Side-chain changes in a nanobody against an actinomycete carrier domain

The site on this carrier domain-containing protein from Actinomycetes poses a mixed chemical problem. Its helices and loops set nonpolar side chains among aspartates, so a binder has to cover greasy surface without stranding charges away from water. All structures and binding changes here are a computational model's predictions, not observations.

Target: MSAPVASAAAVTVADRVRVALRLQFGALVDPVGADDLLSDALGDRYDSLAALECVCRIESTFGIEVDFVEHDIRHHFSTLRLIAEFVAERLEDLAVLGGATDS

Starting nanobody: QVQLVESGGGLVQAGGSLRLSCAASGFTVSDSYMYWYRQAPGKEREWVAAIKPRTGSTEYADSVKGRFTISRDNAKNTVYLQMNSLKPEDTAVYYCYVPGKRGYWGQGTQVTVSA

Structure prediction before any mutation:
Amino acid sequence: MSAPVASAAAVTVADRVRVALRLQFGALVDPVGADDLLSDALGDRYDSLAALECVCRIESTFGIEVDFVEHDIRHHFSTLRLIAEFVAERLEDLAVLGGATDS
Amino acid sequence: QVQLVESGGGLVQAGGSLRLSCAASGFTVSDSYMYWYRQAPGKEREWVAAIKPRTGSTEYADSVKGRFTISRDNAKNTVYLQMNSLKPEDTAVYYCYVPGKRGYWGQGTQVTVSA
């Protein structure tokens, strides 16, 4: 969901995150609500290795780089909503100042 | 040991109703995410409905929203799927699933909806 005034865009970051996780987990991610803990909703399929694979998949899908030193990945990748918010922030960071060189 | 046993499937005409049951043993259904999935011949297994452990809140796939209702009876340790306004595309084997410590699938119950 964008800022309070802006209406929803055609395909949100949240929608794209769900599609990306569906590539990893298939139909098992379909029942997962935005605020469900992935470790609870997916059970042992969302172990530490699966979470790392999820990070890699999100990096590839969105063209971002996740900095494990700067960010608490366990927190940011604990729910679909938090992943989407993390991704949206990273995309804003990439876009903000490409403007100085990107006409 | 965790076991899930589905029942209540059968042959029904389009527009009809069926109620599926998933009897659980080895765990308490109200403490777990409980899911219904279905699989039609030649297709991938798809999610149908979910009921959450703490709130008991429910979610549905768009294809069944408004027609299907998931519920649970804690005294019987059983989850139900009430299926109304059935369509031929609802024809599938229906599975109950619990993710817990190990994911467990029931054996499935066949639902066939004739035109």

Numbering runs sequentially along each chain rather than by an antibody scheme. Target residues are always labelled as such, and all others are the binder's. Each trial modifies the incumbent, the best design so far, and is compared with it.

Trial 1. P99D replaces a CDR3 proline that rests against target A41 and L42. When it comes to this change, predicted binding gets worse, and the starting design stays. The variant has no reliable pose. A carboxylate is probably a poor substitute for a nonpolar ring beside alanine and leucine.

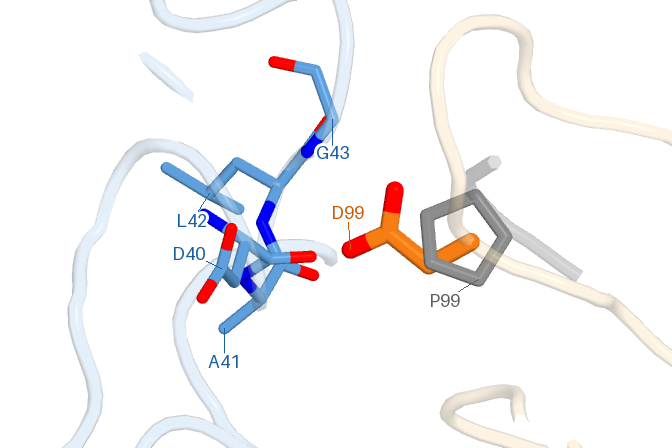
P99D overlaid on the earlier pose near target D40, A41, L42 and G43, with the old side chain gray, the new one orange and target residues blue. The close-ups each come from a single predicted structure, whose polar contacts are dashed; the text follows the consensus of the predictions, so the two can differ.

Trial 2. Y33P and K52R come together. In CDR1, Y33 lies against target D36, D40 and A41 and hydrogen-bonds to that D36, with which K52 of CDR2 forms a salt bridge. The pair is predicted to make a looser binder and is dropped. No dependable placement emerges. Arginine keeps the charge, so the likelier culprit is proline, which removes the aromatic ring and constrains the backbone.

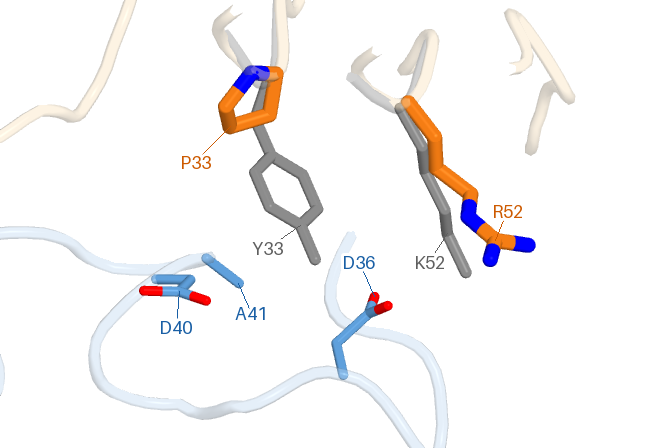
Y33P and K52R overlaid on the earlier pose near target D36, D40 and A41.

Trial 3. Y35L alters a CDR1 tyrosine that touches target P31 and hydrogen-bonds to the backbone of target A41, while G103L alters a CDR3 glycine that grazes target D44. The computed effect is unfavorable, and neither is kept. The pose is uncertain. Leucine cannot supply the tyrosine's hydrogen bond, though added bulk at 103 may also matter.

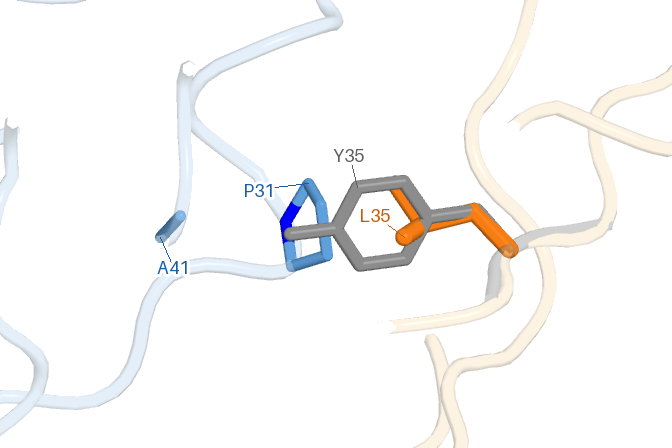
Y35L overlaid on the earlier pose near target P31 and A41.

Trial 4. Y33F removes the hydroxyl that bonds to target D36, and T55D changes a CDR2 residue with no lasting target contact. Predicted binding gets far better, and this variant becomes the incumbent. F33 still covers target D36, D40 and A41, while D55 stays out of contact. The hydrogen bond appears dispensable, perhaps because water serves the aspartate equally well, but the gain cannot be assigned to either change alone.

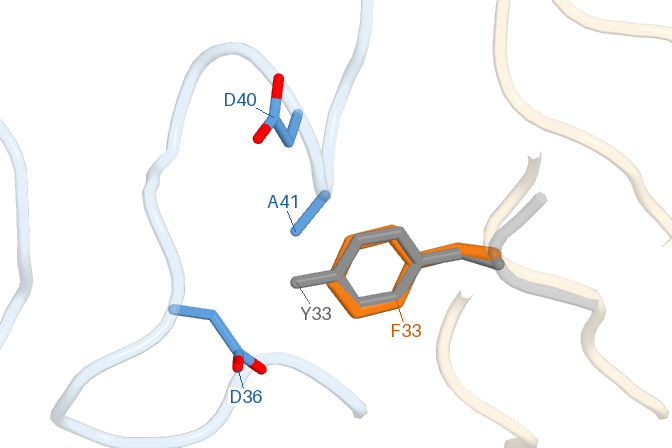
Y33F beside target D36, D40 and A41.

Trial 5. G100S and R102V alter CDR3, where G100 makes a backbone-to-backbone hydrogen bond with target D44 and R102 a backbone hydrogen bond to target R45. The binder is expected to be neither tighter nor looser, so the incumbent stands. S100 only brushes target G43 and D44, and V102 only the latter. Both bonds disappear, suggesting that this stretch has some latitude.

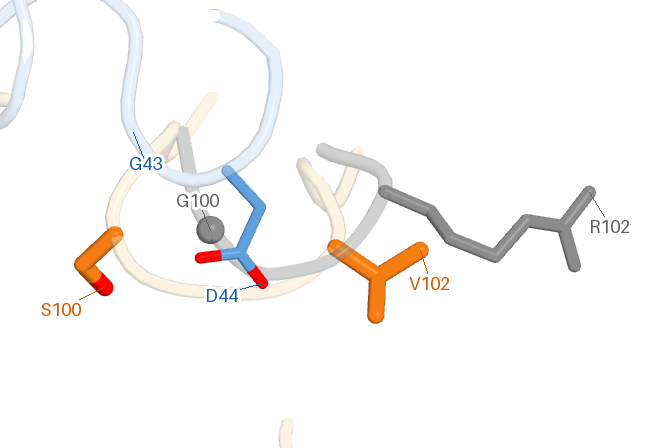
G100S and R102V beside target G43 and D44.

Trial 6. F33E replaces the ring over target D36, D40 and A41, and K101N replaces a CDR3 lysine that skims target D44. The predicted effect is strongly unfavorable, and both are discarded. No trustworthy pose results. Glutamate between two aspartates would invite repulsion, and losing the lysine may compound it.

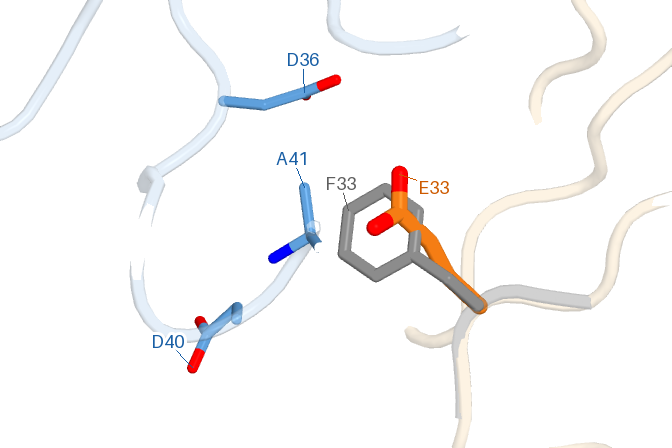
F33E overlaid on the earlier pose near target D36, D40 and A41.

Trial 7. F33Y restores the original tyrosine over target D36, D40 and A41, while Y35N shortens the residue spanning target P31 and A41. Modelled binding gets much worse, and the incumbent holds. The placement is unreliable. Since the starting design docks with Y33, suspicion falls on N35, which is polar but lacks tyrosine's reach; the reversion may cost something too.

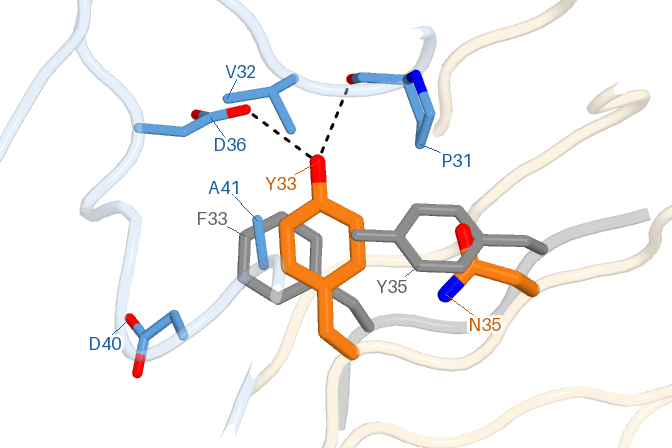
F33Y and Y35N with target P31, V32, D36, D40 and A41.

Trial 8. Y97H and P99F change the CDR3 residues lying on target L28 and on target A41 and L42, respectively. They are predicted to make a far looser binder and are set aside. The model settles on no convincing pose. Histidine offers leucine less nonpolar surface, and phenylalanine may overfill the proline's space.

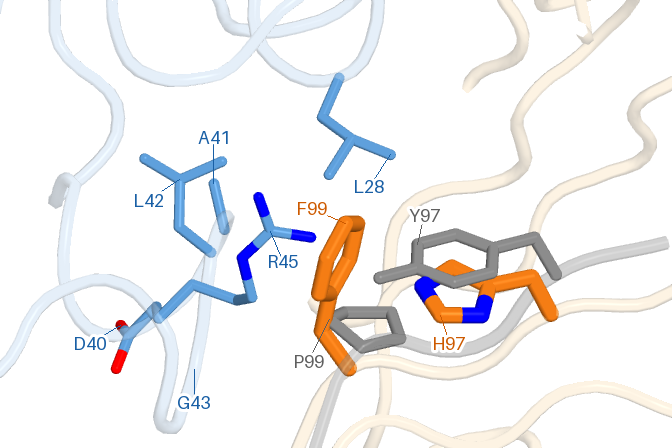
Y97H and P99F with target L28, D40, A41, L42, G43 and R45.

Trial 9. Y35G removes the side chain bridging target P31 and A41, and P99L replaces the ring against target A41 and L42. The computed effect is heavily unfavorable, so neither carries forward. The pose is again doubtful. Glycine presumably leaves a gap, while leucine retains nonpolar character without proline's backbone restraint.

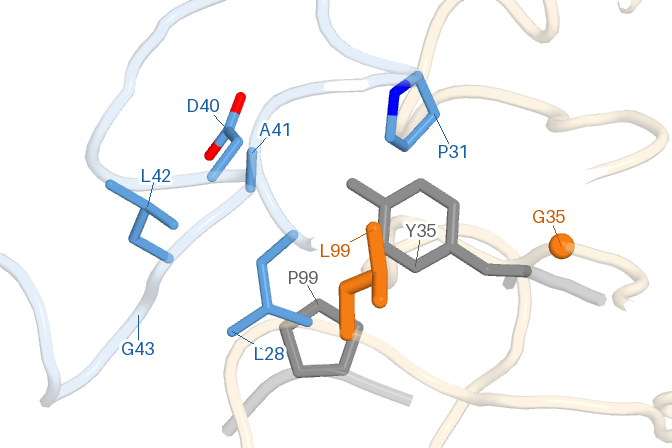
Y35G and P99L with target L28, P31, D40, A41, L42 and G43.

Trial 10. Y35I alone changes the tyrosine that meets target P31 and bonds to the backbone of target A41. Predicted binding gets worse, and Y35 stays. I35 keeps the proline contact but loses the hydrogen bond, and framework Y37 no longer leans on target A27. In CDR2, P53 gains contact with target D40 and R54 a salt bridge to it, without making up the loss. Nonpolar contact alone seems insufficient at 35.

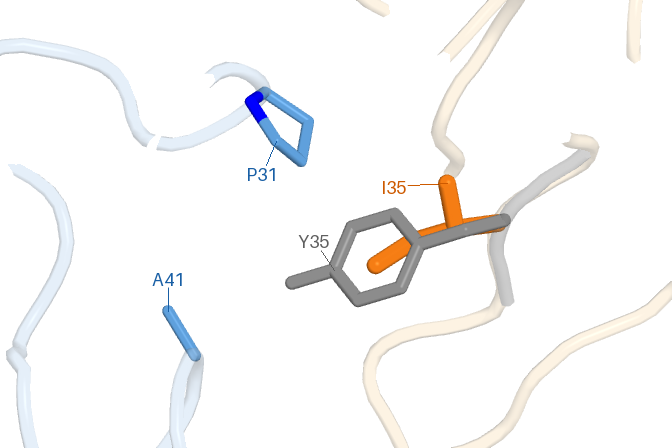
Y35I beside target P31 and A41.

Trial 11. A50V enlarges a CDR2 residue that just reaches target P31, and P99S replaces the proline on target A41 and L42. The expected result is a much looser binder, which is not retained. Yet V50 settles against target P31, S99 touches target L42 and hydrogen-bonds to the backbone of target D40 and A41, and Y97 gains a bond to target R45. These contacts do not explain the decline; lost proline rigidity is one possibility.

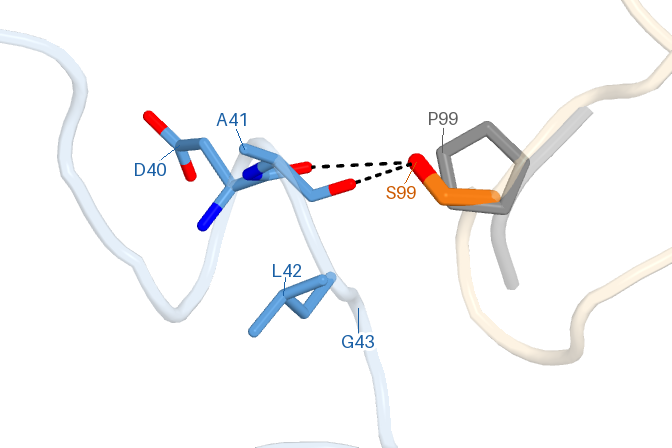
P99S beside target D40, A41, L42 and G43.

Trial 12. F33M alone exchanges the ring over target D36, D40 and A41 for a flexible chain. The predicted effect is sharply unfavorable, and F33 remains. The variant cannot be placed with confidence. Methionine is also nonpolar, so the position probably needs a flat, rigid face as well.

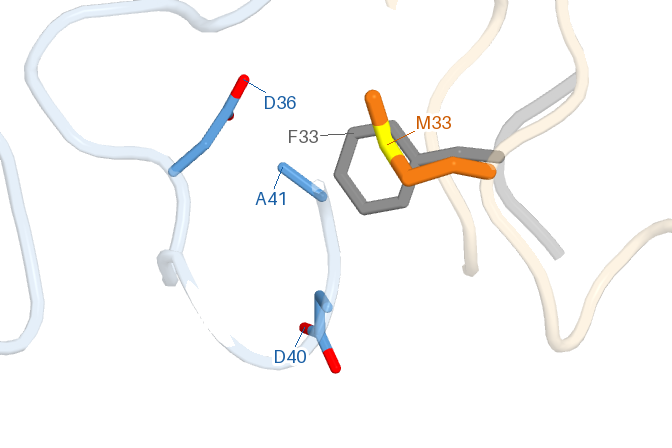
F33M with target D36, D40 and A41.

Trial 13. F33L and Y97L replace the rings on target D36, D40 and A41 and on target L28. Computed binding gets far worse, and the incumbent is unchanged. No credible pose is found. Branched chains may fail to reproduce broad aromatic contact at either position or both.

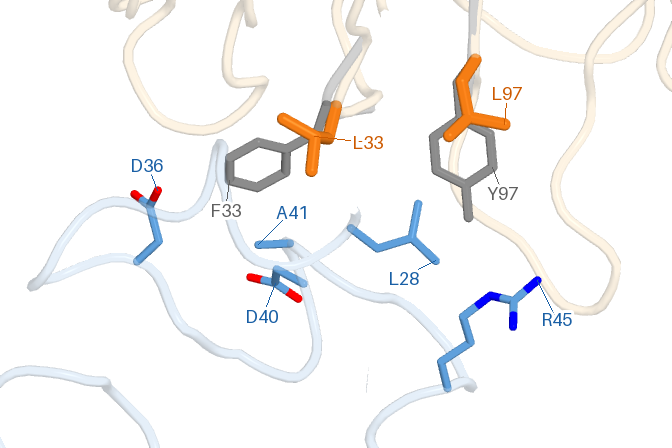
F33L and Y97L overlaid on the earlier pose near target L28, D36, D40, A41 and R45.

Trial 14. K52R changes the lysine that lies against and salt-bridges target D36, while R102L changes the residue with a backbone hydrogen bond to target R45. They are predicted to make a tighter binder, the new incumbent. R52 keeps the salt bridge, and L102 has no persistent contact. Guanidinium may pair better with the carboxylate, or removing a positive charge near target R45 may help. The result also supports blaming proline in trial 2.

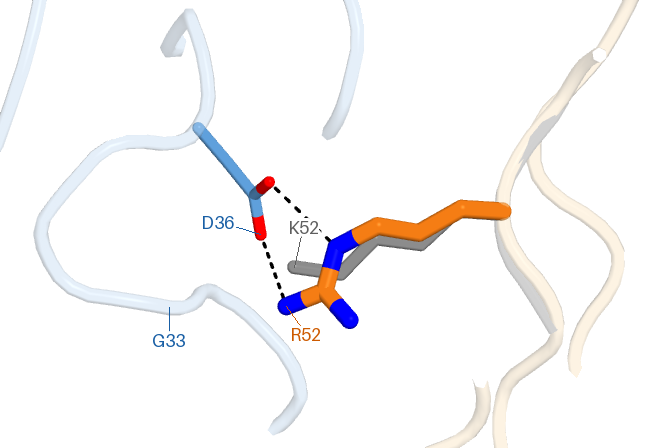
K52R beside target G33 and D36.

Trial 15. F33A cuts away the ring on target D36, D40 and A41, and G100N adds a side chain where glycine grazes target L42, G43 and D44. The modelled effect is strongly unfavorable, and both are dropped. Neither new residue holds a contact. K101 gains a backbone-to-backbone bond with target D44, but Y35 loses its bond to target A41, hinting that the F33 ring helps seat its neighbor.

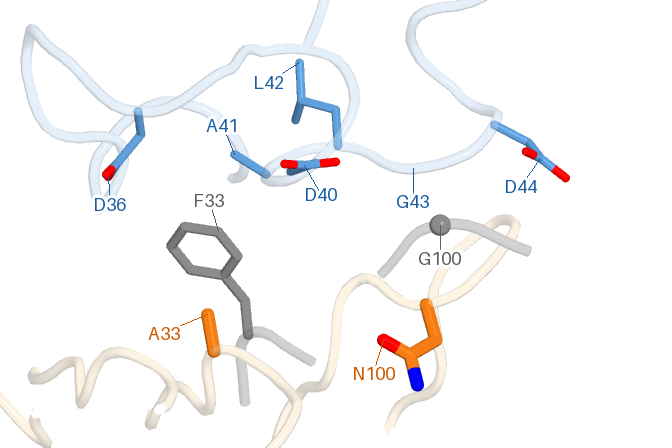
F33A and G100N with target D36, D40, A41, L42, G43 and D44.

Trial 16. Y97E alone replaces the tyrosine resting on target L28. Predicted binding gets much worse, so Y97 is kept. E97 makes no sustained contact, even with target R45 nearby. Covering the leucine apparently matters more than offering a complementary charge.

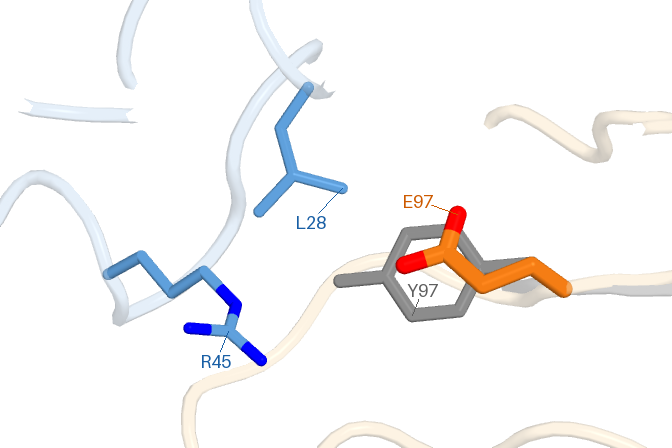
Y97E beside target L28 and R45.

Trial 17. F33N replaces the ring over target D36, D40 and A41, and K101H replaces a lysine now lying against target D44. A far looser binder is predicted, and the incumbent stays. Both new residues merely brush those partners. A small amide probably covers too little surface, and histidine largely gives up the charge beside the aspartate.

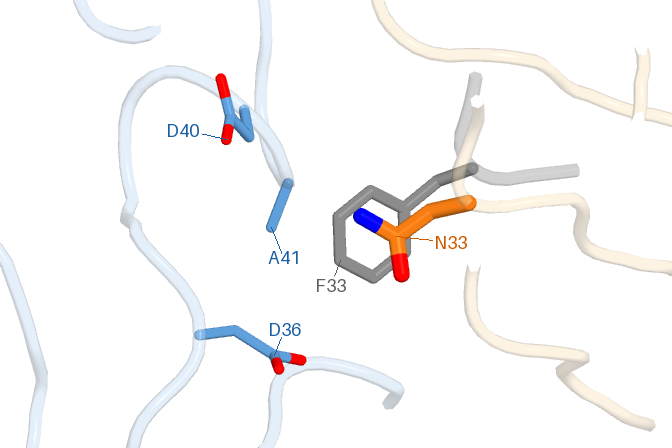
F33N beside target D36, D40 and A41.

Trial 18. G100D alone changes the glycine that lightly touches target L42, G43 and D44. The computed effect is favorable, and the change is kept. D100 has no steady contact itself, but K101 gains a backbone-to-backbone hydrogen bond with target D44. L102 now rests on that aspartate and makes a backbone hydrogen bond to target R45. The benefit is probably indirect, through the shape of CDR3.

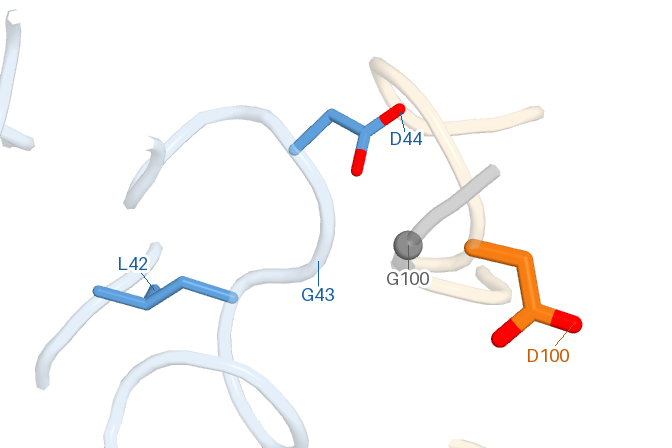
G100D beside target L42, G43 and D44.

The overall best design carries Y33F, K52R, T55D, G100D and R102L. It is predicted to bind far better than the start, with a confidently modelled interface.

Final nanobody: QVQLVESGGGLVQAGGSLRLSCAASGFTVSDSFMYWYRQAPGKEREWVAAIRPRDGSTEYADSVKGRFTISRDNAKNTVYLQMNSLKPEDTAVYYCYVPDKLGYWGQGTQVTVSA

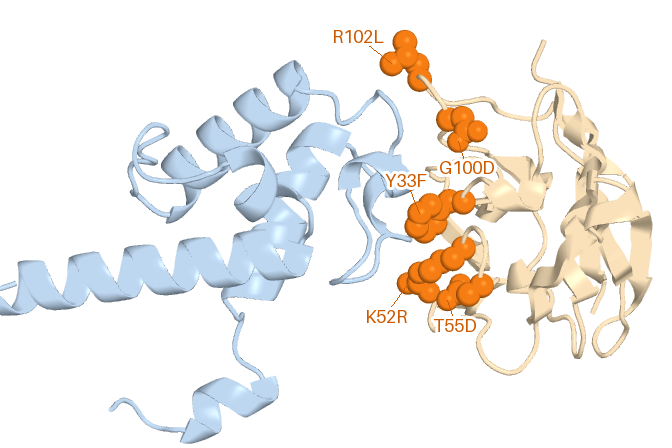
The final complex, with the target pale blue, the binder pale orange and side chains that differ from the start as orange spheres.

For this target, the predictions favor aromatic coverage: phenylalanine at 33 over target D36, D40 and A41, tyrosine at 35 reaching from target P31 to the A41 backbone, and tyrosine at 97 on target L28. Compact, rigid P99 suits target A41 and L42, and a positive residue at 52, arginine in the best design, pairs with target D36. Framework Y37 and W105 complete the patch around target A27 and L28, and W47 covers target D30 and P31, though none of them is varied. Positions 100 to 102 allow more variety and appear to contribute mainly through backbone bonds near target D44 and R45. The predictions disfavor acids at 33, 97 or 99, nonaromatic replacements at 33 or 35, and giving up P99, even when new hydrogen bonds come in exchange.